The target is a periplasmic mercury ion-binding protein from Alphaproteobacteria: MAAPQQARIEVSELFCPSCPLIAAQAVKSIDSVEIIEGDYDQDAETIVFLVSFDDAVTNAEEIADAPFEYGYPGRVLEMLTGS

The starting binder is an antibody Fv with these heavy and light variable domains: VH: QVQLQQSGPELVRPGVSVKISCKGSGHTFTDYDLHWVRQSHVKSLEWIGVIFSLIVWTNYNQRFKGKATMTVDKSSSTAYLELARLTSEDSAIYYCSRGGKETHTELGYWGQGTTLTVSS VL: DIMLTQSPLSLPVSLGDQASISCRSSQGLLYGGRKAILEWYLQKPGQSPKLLIYKTSNLQSGVPDRFSGSGSGTDFILKISRVEAEDLGVYYCFQGNEYPLTFGGGTKLEIK

Predicted complex (target, then binder):
């Protein structure tokens, strides 16, 4: 059992009022993922999620890909090291 | 079953503030955005704003900035709309409504409405 | 702000008639090639609005299939194939494409 990992995930092209909610729900749908916080920049049409996850269950790239199903590109900005 | 239960009617004098509550059951606030809408005879339905608790984010209709303040108490699953410096033009029915899964809208669940009467 | 103009303002019908309600947007609702977030609500006297149609043409769960929505760009239509007594009330269109979110002024469907 791996310790929880953390990552920052950027999701872009959030051109509509509901886009940040849809992106958050897509990210949350991945097993073991918890959103710790989100930083939505409406002018940039982006949100950056700080997530935690179990790397035995998923990985940061799978999390970043989830919003693509709804047309929102995602990418891993950084992996965070834990103790 | 999803329910949004609002606080009861308010009759107030001009110049005061009022705080309307919207308690959710059968769902979690963190999964859905919550909208406030008012309805008057003059303007019909007006969107006041949205609060998205999951990322602590709000967007207000500019017409209501300085008038309306939206908050959420996650521990009690209750959203609040505070209306300041009331005038008779603020007399209306105020609704809370839950956003949907595919869009922030799809307002499939509405509170019963809270009638606010501001008498001079 | 996006203004939604509904017509007619009042639509008297006999039960069983077809009904057609128009919503015109002051600007196009498509953004980035996505379908318009244009919705239709029915409000009966003394009740909260009820969602009928979302994303222009999708029926909300529990809404009879005699309701249909269509349109694109600036022009949207709600149709009722055979009006029933429970369909009477005020219909509102609503856009979720751009802040502030806005409603149309309403169309009252009533018995003539």
């Amino acid at each position: 059992m791996a310790a929880p990992q953390q990552a920052r995930i950027e999701v872009s092209e959030l051109f509509c009022p509901s886009c940040p909610l849809i992106a958050a729900q897509a990210v949350k749908s991945i097993d073991s993922v918890e959103i710790i916080e989100g930083d939505y920049d409406q002018d940039a049409e982006t949100i950056v999620f700080l997530v935690s996850f179990d790397d035995a269950v998923t990985n940061a790239e799978e999390i970043a890909d989830a919003p693509f199903e709804y047309g929102y590109p995602g990418r891993v900005l950084e992996m965070l090291t834990g103790s | 079953q999803v329910q949004l239960q609002q606080s009861g009617p308010e009759l107030v004098r001009p110049g005061v503030s009022v705080k309307i509550s919207c308690k959710g059951s059968g769902h979690t606030f963190t999964d859905y955005d919550l909208h406030w809408v008012r309805q008057s005879h003059v303007k019909s339905l007006e969107w006041i704003g949205v609060i998205f608790s999951l990322i602590v984010w709000t967007n207000y209709n500019q017409r209501f900035k300085g008038k309306a303040t939206m908050t959420v108490d996650k521990s009690s699953s209750t959203a609040y709309l505070e209306l300041a410096r009331l005038t008779s033009e603020d007399s209306a029915i105020y609704y809370c409504s839950r956003g949907g899964k595919e869009t922030h809208t799809e307002l499939g669940y509405w509170g019963q409405g809270t009638t606010l009467t501001v008498s001079s | 702000d996006i203004m939604l103009t509904q017509s007619p303002l009042s639509l008297p019908v006999s039960l069983g008639d077809q009904a057609s309600i128009s919503c015109r947007s002051s600007q196009g609702l498509l953004y980035g090639g996505r379908k318009a977030i244009l919705e239709w609500y029915l409000q009966k006297p003394g009740q909260s609005p009820k969602l009928l149609i979302y994303k222009t043409s999708n029926l909300q769960s529990g809404v009879p299939d005699r309701f249909s929505g269509s349109g694109s760009g600036t022009d949207f239509i709600l149709k009722i194939s055979r009006v029933e007594a429970e369909d009477l009330g005020v219909y509102y269109c609503f856009q979720g494409n751009e802040y502030p979110l806005t409603f149309g002024g309403g169309t009252k469907l009533e018995i003539k």

The site spans a helical face of the target (S18, P20, L21, I22, Q25, K28, Y70), neighboring strands (I35, G38, Y40, E45, I47, F49) and loop residues including E13, F15 and P17. At the start, the heavy chain lies against the helix and strands, while the light chain mainly meets the loops. All structures and binding outcomes here are computed, not measured. Numbering is sequential along each chain, and each mutant is compared with the parent sequence, meaning the best design up to that point.

In the heavy E106L mutant, the predicted interaction with the target is strengthened. The glutamate in CDR-H3 has no steady contact, whereas leucine packs against target S18, and nearby heavy H104 gains contact with target I22. A nonpolar side chain probably settles against this end of the helix more easily than a carboxylate, which is costly to remove from water. The change enters the parent sequence.

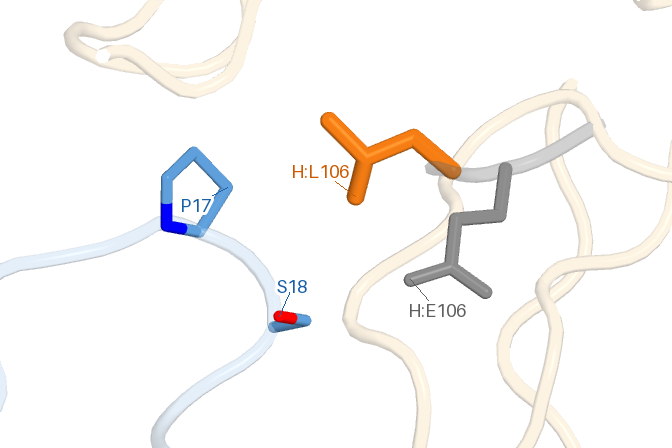
Heavy E106L beside target P17 and S18, with the old binder laid onto the new pose, the old side chain gray, the new one orange and target residues blue. Only one of the repeated predictions is pictured each time, with dashes for its possible hydrogen bonds; the text goes by what most predictions agree on, which may be fewer bonds.

For light Y31A, predicted binding holds steady. The CDR-L1 tyrosine only grazes target F15 in the parent sequence, and alanine makes no lasting contact, so the ring appears to contribute little. The change is not kept.

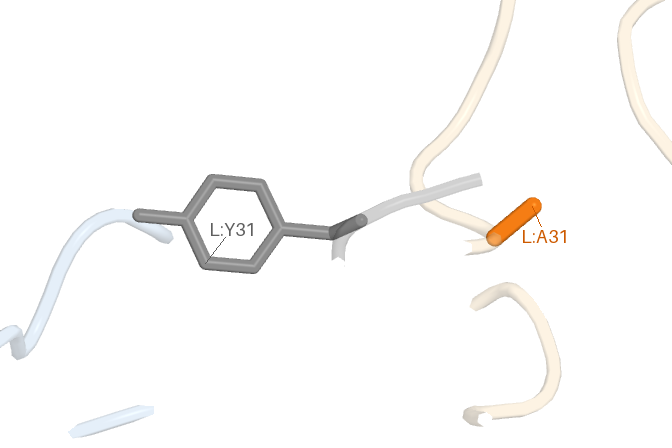
Light Y31A with the old binder laid onto the new pose and no target residue close enough to draw.

Light Y31D and light G96S together appear strongly favorable to predicted binding. The aspartate packs on target F15, while the CDR-L3 serine brushes target P17 much as glycine did. Elsewhere, heavy Y32, I55 and H104 gain packing on target Q25, Y40 and Y70 respectively, though light Y99 loses its hydrogen bond to the target P17 backbone. Since merely removing the tyrosine made little difference, the benefit may come from a better seating of the whole Fv. Neither change can be credited alone, and both are carried forward.

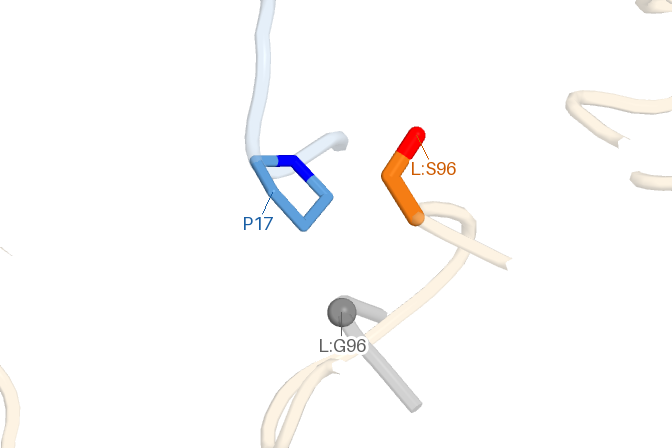
Light G96S next to target P17.

In the mutant combining heavy Y32H, H104V and L106Y, the modelled interaction is greatly weakened. Histidine barely reaches target L21 and Q25, where tyrosine packed. Valine gives up the packing on target I22 and Y70, and the tyrosine at heavy 106 fails to replace leucine on target P17 and S18. Heavy CDR-H2 loses contacts too. The hold on the helix loosens in several places at once, so the cost cannot be apportioned.

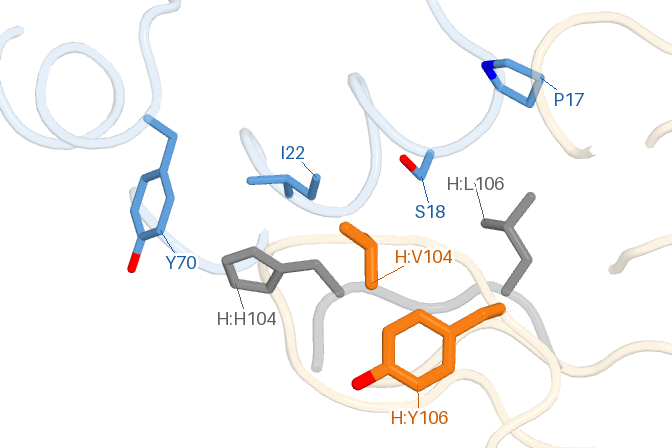
Heavy L106Y and H104V with target P17, S18, I22 and Y70.

For heavy K101L, computed binding is about the same. Leucine in CDR-H3 packs on target Q25, which lysine only skims, but covering a polar glutamine with hydrocarbon probably earns little. The parent sequence keeps its lysine.

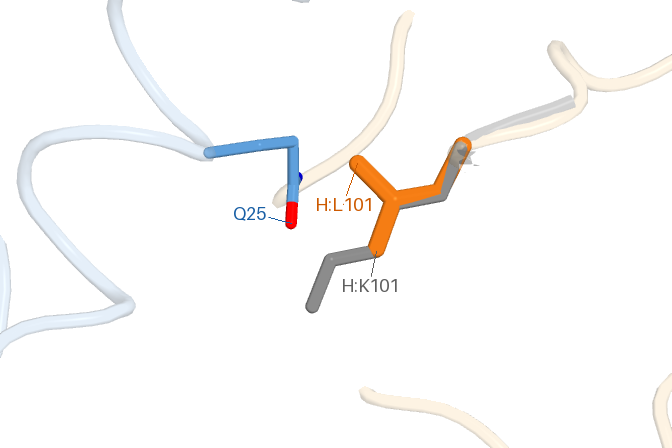
Heavy K101L beside target Q25.

Heavy G99F with light R34E and S96T seems unfavorable to predicted binding. Phenylalanine adds packing on target L21, and threonine stays at the margin of target P17. The glutamate, however, loses both the salt bridge to target E13 and the packing on target F15 that arginine supplied, and heavy L54 loses its backbone hydrogen bond with target G38. Reversing a charge near an acidic residue is a plausible cause, though it is not tested alone.

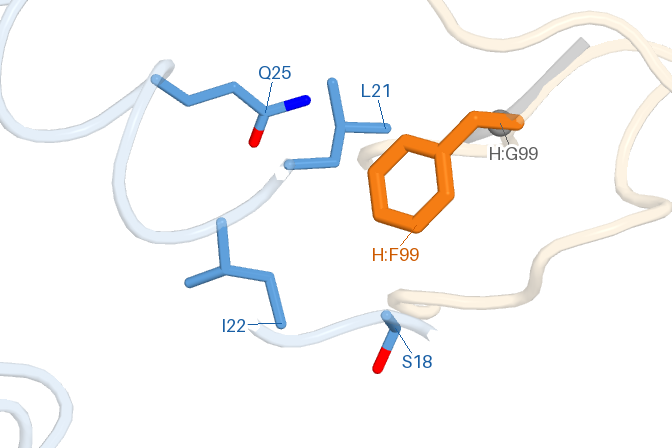
Heavy G99F among target S18, L21, I22 and Q25.

In the heavy G99S mutant, the predicted interaction is preserved. Serine, like glycine, makes only slight contact with target L21. Around it, heavy T103 gains packing on target I22 and heavy H104 trades target Y70 for a hydrogen bond to target S18, while heavy Y32 and L54 lose contacts. These exchanges may roughly cancel, and the change is not adopted.

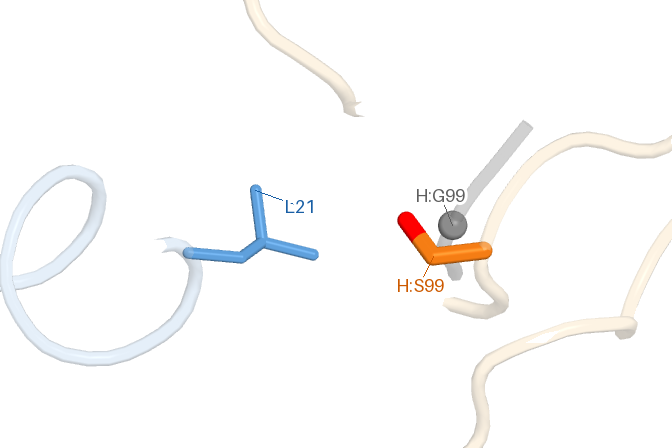
Heavy G99S near target L21.

For heavy D31E, Y32R and G99L together, expected binding is much lower. The CDR-H1 aspartate forms a salt bridge with target K28, but glutamate makes no steady contact despite having the same charge, which suggests that length matters. Arginine only grazes target Q25 where tyrosine packed on both L21 and Q25, and leucine gains no real hold on target L21. The loosened CDR-H1 is a likely source of the loss.

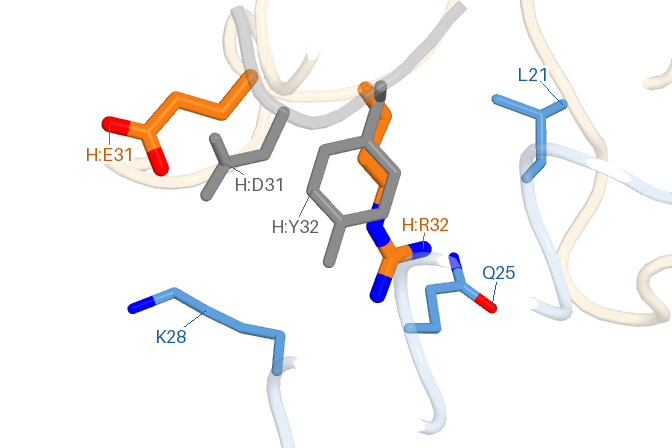
Heavy D31E and Y32R facing target L21, Q25 and K28.

Heavy Y32H paired with light I37S looks unfavorable to modelled binding. Histidine again makes only faint contact with target L21 and Q25, and serine drops the isoleucine's marginal contact with target C16 and S18. Heavy N59 gains a hydrogen bond to target Q42, while heavy L54 loses its bond to target G38. Of the replaced side chains, the tyrosine had more packing to lose, making it the stronger suspect.

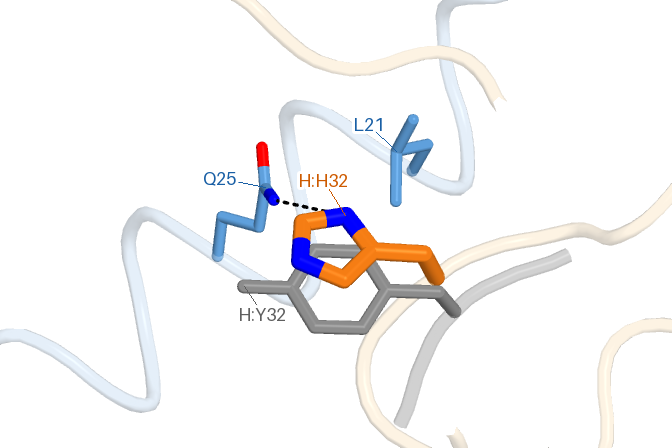
Heavy Y32H with target L21 and Q25.

In the mutant carrying heavy D31E, heavy I55L and light Y99I, the computed interaction is sharply weakened. The pose shifts, and glutamate again misses target K28, which pairs with heavy D33 instead. Leucine keeps the isoleucine's contacts with target G38, Y40 and I47, and light I99 packs on target P17 and S18. Yet heavy Y32 leaves target Q25, heavy F52 leaves target P20, and heavy L54 loses its backbone bond. Even chemically conservative changes can come with a rearranged interface.

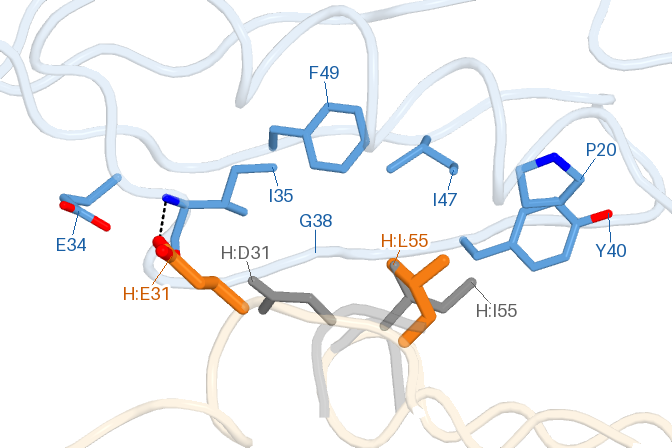
Heavy I55L and D31E with nearby target residues including I35, G38, Y40 and I47.

For heavy D33S with light G32R and G33L, predicted binding is higher. Neither CDR-L1 glycine has a steady contact. The new arginine packs on target F15, as light R34 lets go of it, and forms a salt bridge with target E45. The leucine brushes target F15, and the serine remains barely in contact with target L21. Arginine suits an aromatic ring bordered by acidic residues and is the most visible explanation, although it is not isolated. All three changes join the parent sequence.

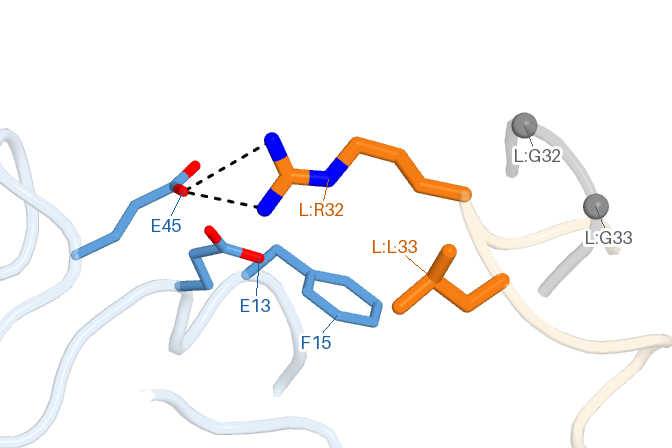
Light G32R and G33L beside target E13, F15 and E45.

Light N97V seems inconsequential for predicted binding. Asparagine and valine both sit at the fringe of target P17, probably too far out for their polarity to matter. The parent sequence is unchanged.

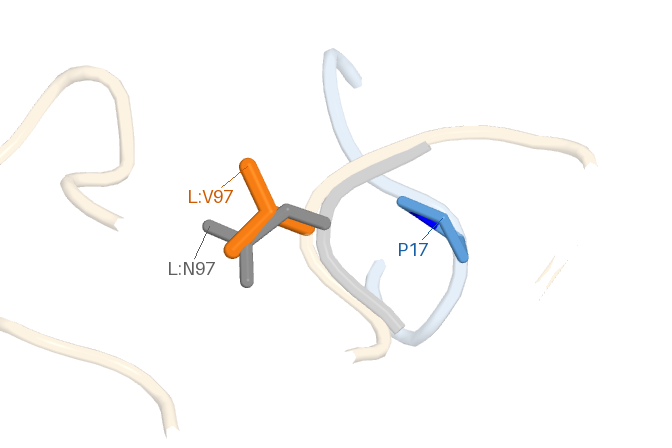
Light N97V near target P17.

In the light I37Y mutant, the modelled interaction is maintained. Isoleucine has no steady contact in this parent sequence, and the longer tyrosine reaches target C16, S18, I22 and Y72 only glancingly. Such light contact apparently adds little, and the change is left out.

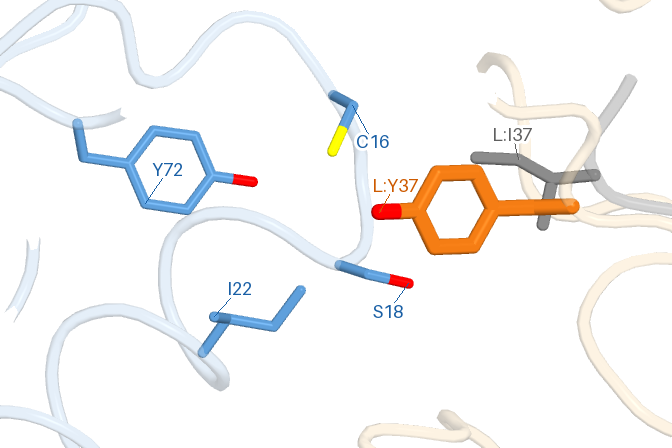
Light I37Y with target C16, S18, I22 and Y72.

For heavy Y32H alone, computed binding is far lower. Packing on target L21 and Q25 fades to slight contact, and heavy H104 comes away from target Y70. This isolates the value of the tyrosine, whose larger, less polar ring probably covers the helix in a way histidine cannot. The same change may account for much of the loss in the earlier mutants containing it.

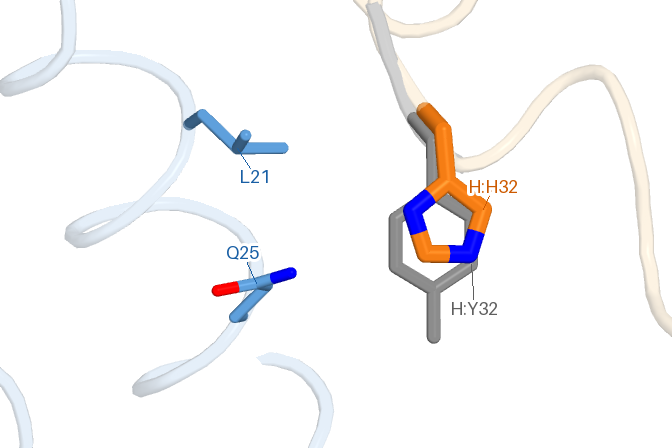
Heavy Y32H against target L21 and Q25.

Heavy F52L with light A36I and L59R appears strongly unfavorable to predicted binding. Neither light position contacts the target steadily, before or after. The CDR-H2 leucine still packs on target P20 and L21, but heavy Y32 loses target L21 and heavy L54 its bond to target G38, while heavy L54 and I55 pick up target A24 and F49. The phenyl ring may help position its neighbors, though the contacts do not settle the cause.

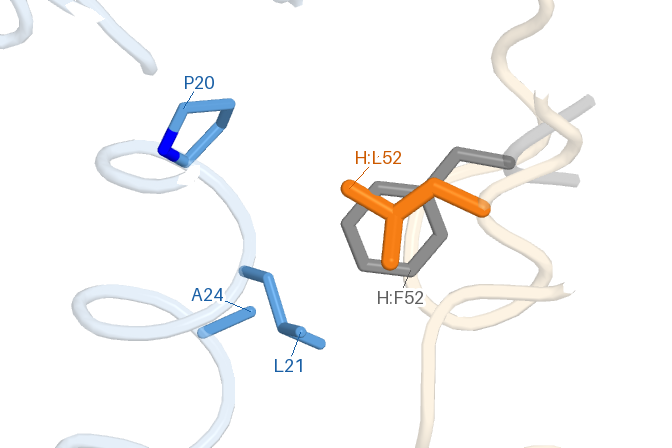
Heavy F52L with target P20, L21 and A24.

In the light A36I mutant, the predicted interaction is essentially unchanged. Neither alanine nor isoleucine engages the target, and the change is not kept. This points to heavy F52L or light L59R in the preceding loss, with the former more likely because it lies at the interface.

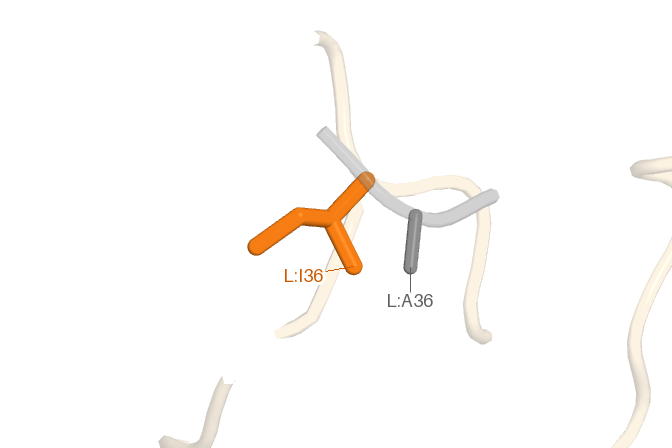
Light A36I, with no target residue close enough to draw.

For heavy Y32E, F52S and L54V together, expected binding is much lower. Glutamate scarcely touches target L21, serine loses the packing on target P20 and L21, and valine only grazes target I35, without the backbone bond to target G38. Removing both aromatic rings and shortening the leucine probably leaves this nonpolar surface poorly covered.

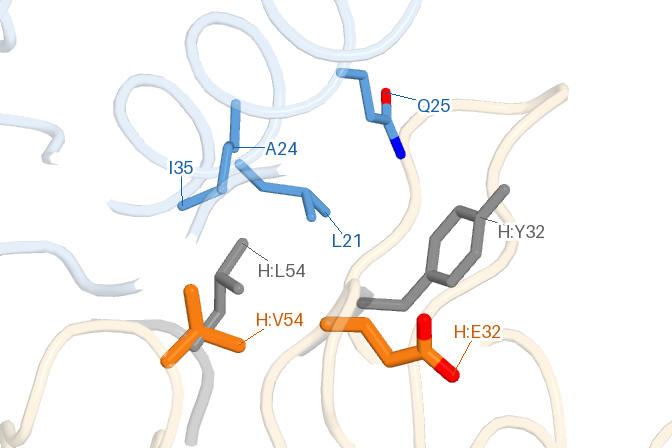
Heavy L54V and Y32E with target L21, A24, Q25 and I35.

Heavy L54Y, W57T and T105A together seem highly unfavorable to modelled binding. Tyrosine keeps the backbone bond to target G38 and packs on target A24, I35 and E37, and alanine gains a backbone hydrogen bond to target Q25. Threonine, however, loses the tryptophan's packing on target Y40. The pose shifts, and heavy Y32, F52 and H104 leave target L21, P20 and I22 respectively. Either the missing tryptophan or the bulkier tyrosine could be unseating the Fv.

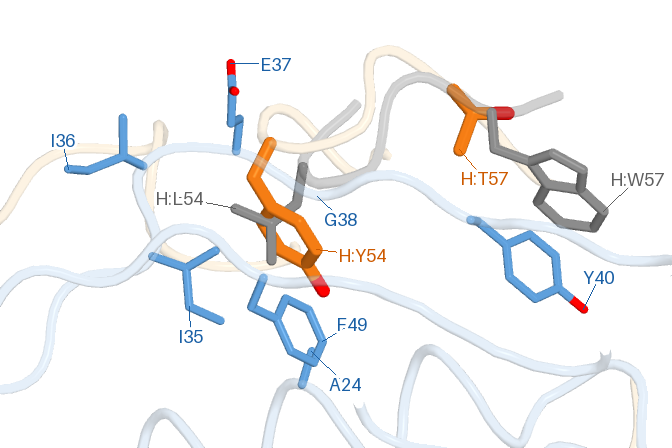
Heavy L54Y and W57T with target residues including A24, I35, E37, G38 and Y40.

The best design carries heavy D33S and E106L with light Y31D, G32R, G33L and G96S. Its predicted binding is far better than that of the start, and its interface is modelled with confidence: VH: QVQLQQSGPELVRPGVSVKISCKGSGHTFTDYSLHWVRQSHVKSLEWIGVIFSLIVWTNYNQRFKGKATMTVDKSSSTAYLELARLTSEDSAIYYCSRGGKETHTLLGYWGQGTTLTVSS VL: DIMLTQSPLSLPVSLGDQASISCRSSQGLLDRLRKAILEWYLQKPGQSPKLLIYKTSNLQSGVPDRFSGSGSGTDFILKISRVEAEDLGVYYCFQSNEYPLTFGGGTKLEIK

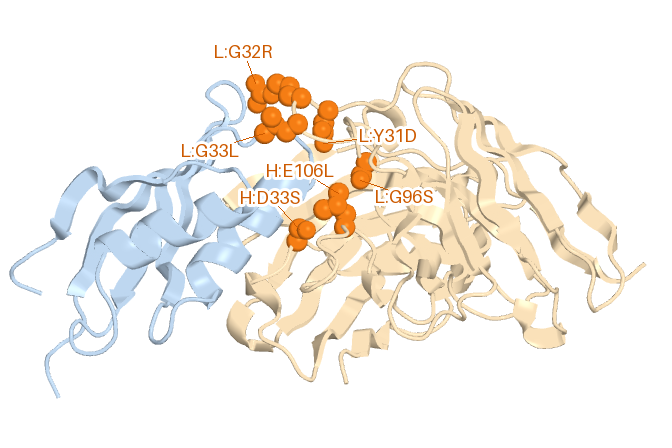
The final complex, with the target pale blue, the binder pale orange and side chains that differ from the start as orange spheres.

The predictions favor a binder that covers the target's helix with well-fitted aromatic and nonpolar side chains. The firmest evidence, from single changes, supports tyrosine at heavy 32 over target L21 and Q25, and leucine at heavy 106 over target P17 and S18. Combined changes suggest keeping heavy F52 on target P20 and L21, and heavy H104 on target I22 and Y70. Along the strands, the favored design uses heavy L54, I55 and W57 to cover target I35, Y40 and I47, with a backbone hydrogen bond to target G38. Light Y99 and L101 enclose target P17.

At the edges, the models favor complementary charges with suitable reach: aspartate at heavy 31 for target K28, and arginine at light 32 for target E45 and the ring of F15. Light D31 and S96 are best kept as the pair in which they arrived. The changes to avoid are replacing the heavy-chain aromatics, especially Y32, and, less certainly, lengthening heavy D31 or making light 34 acidic. Extra nonpolar contact at heavy 101 or light 37 brings no clear predicted gain, and the hydrogen bond from light Y99 to target P17 appears dispensable, since it returns in several mutants with weaker predicted binding.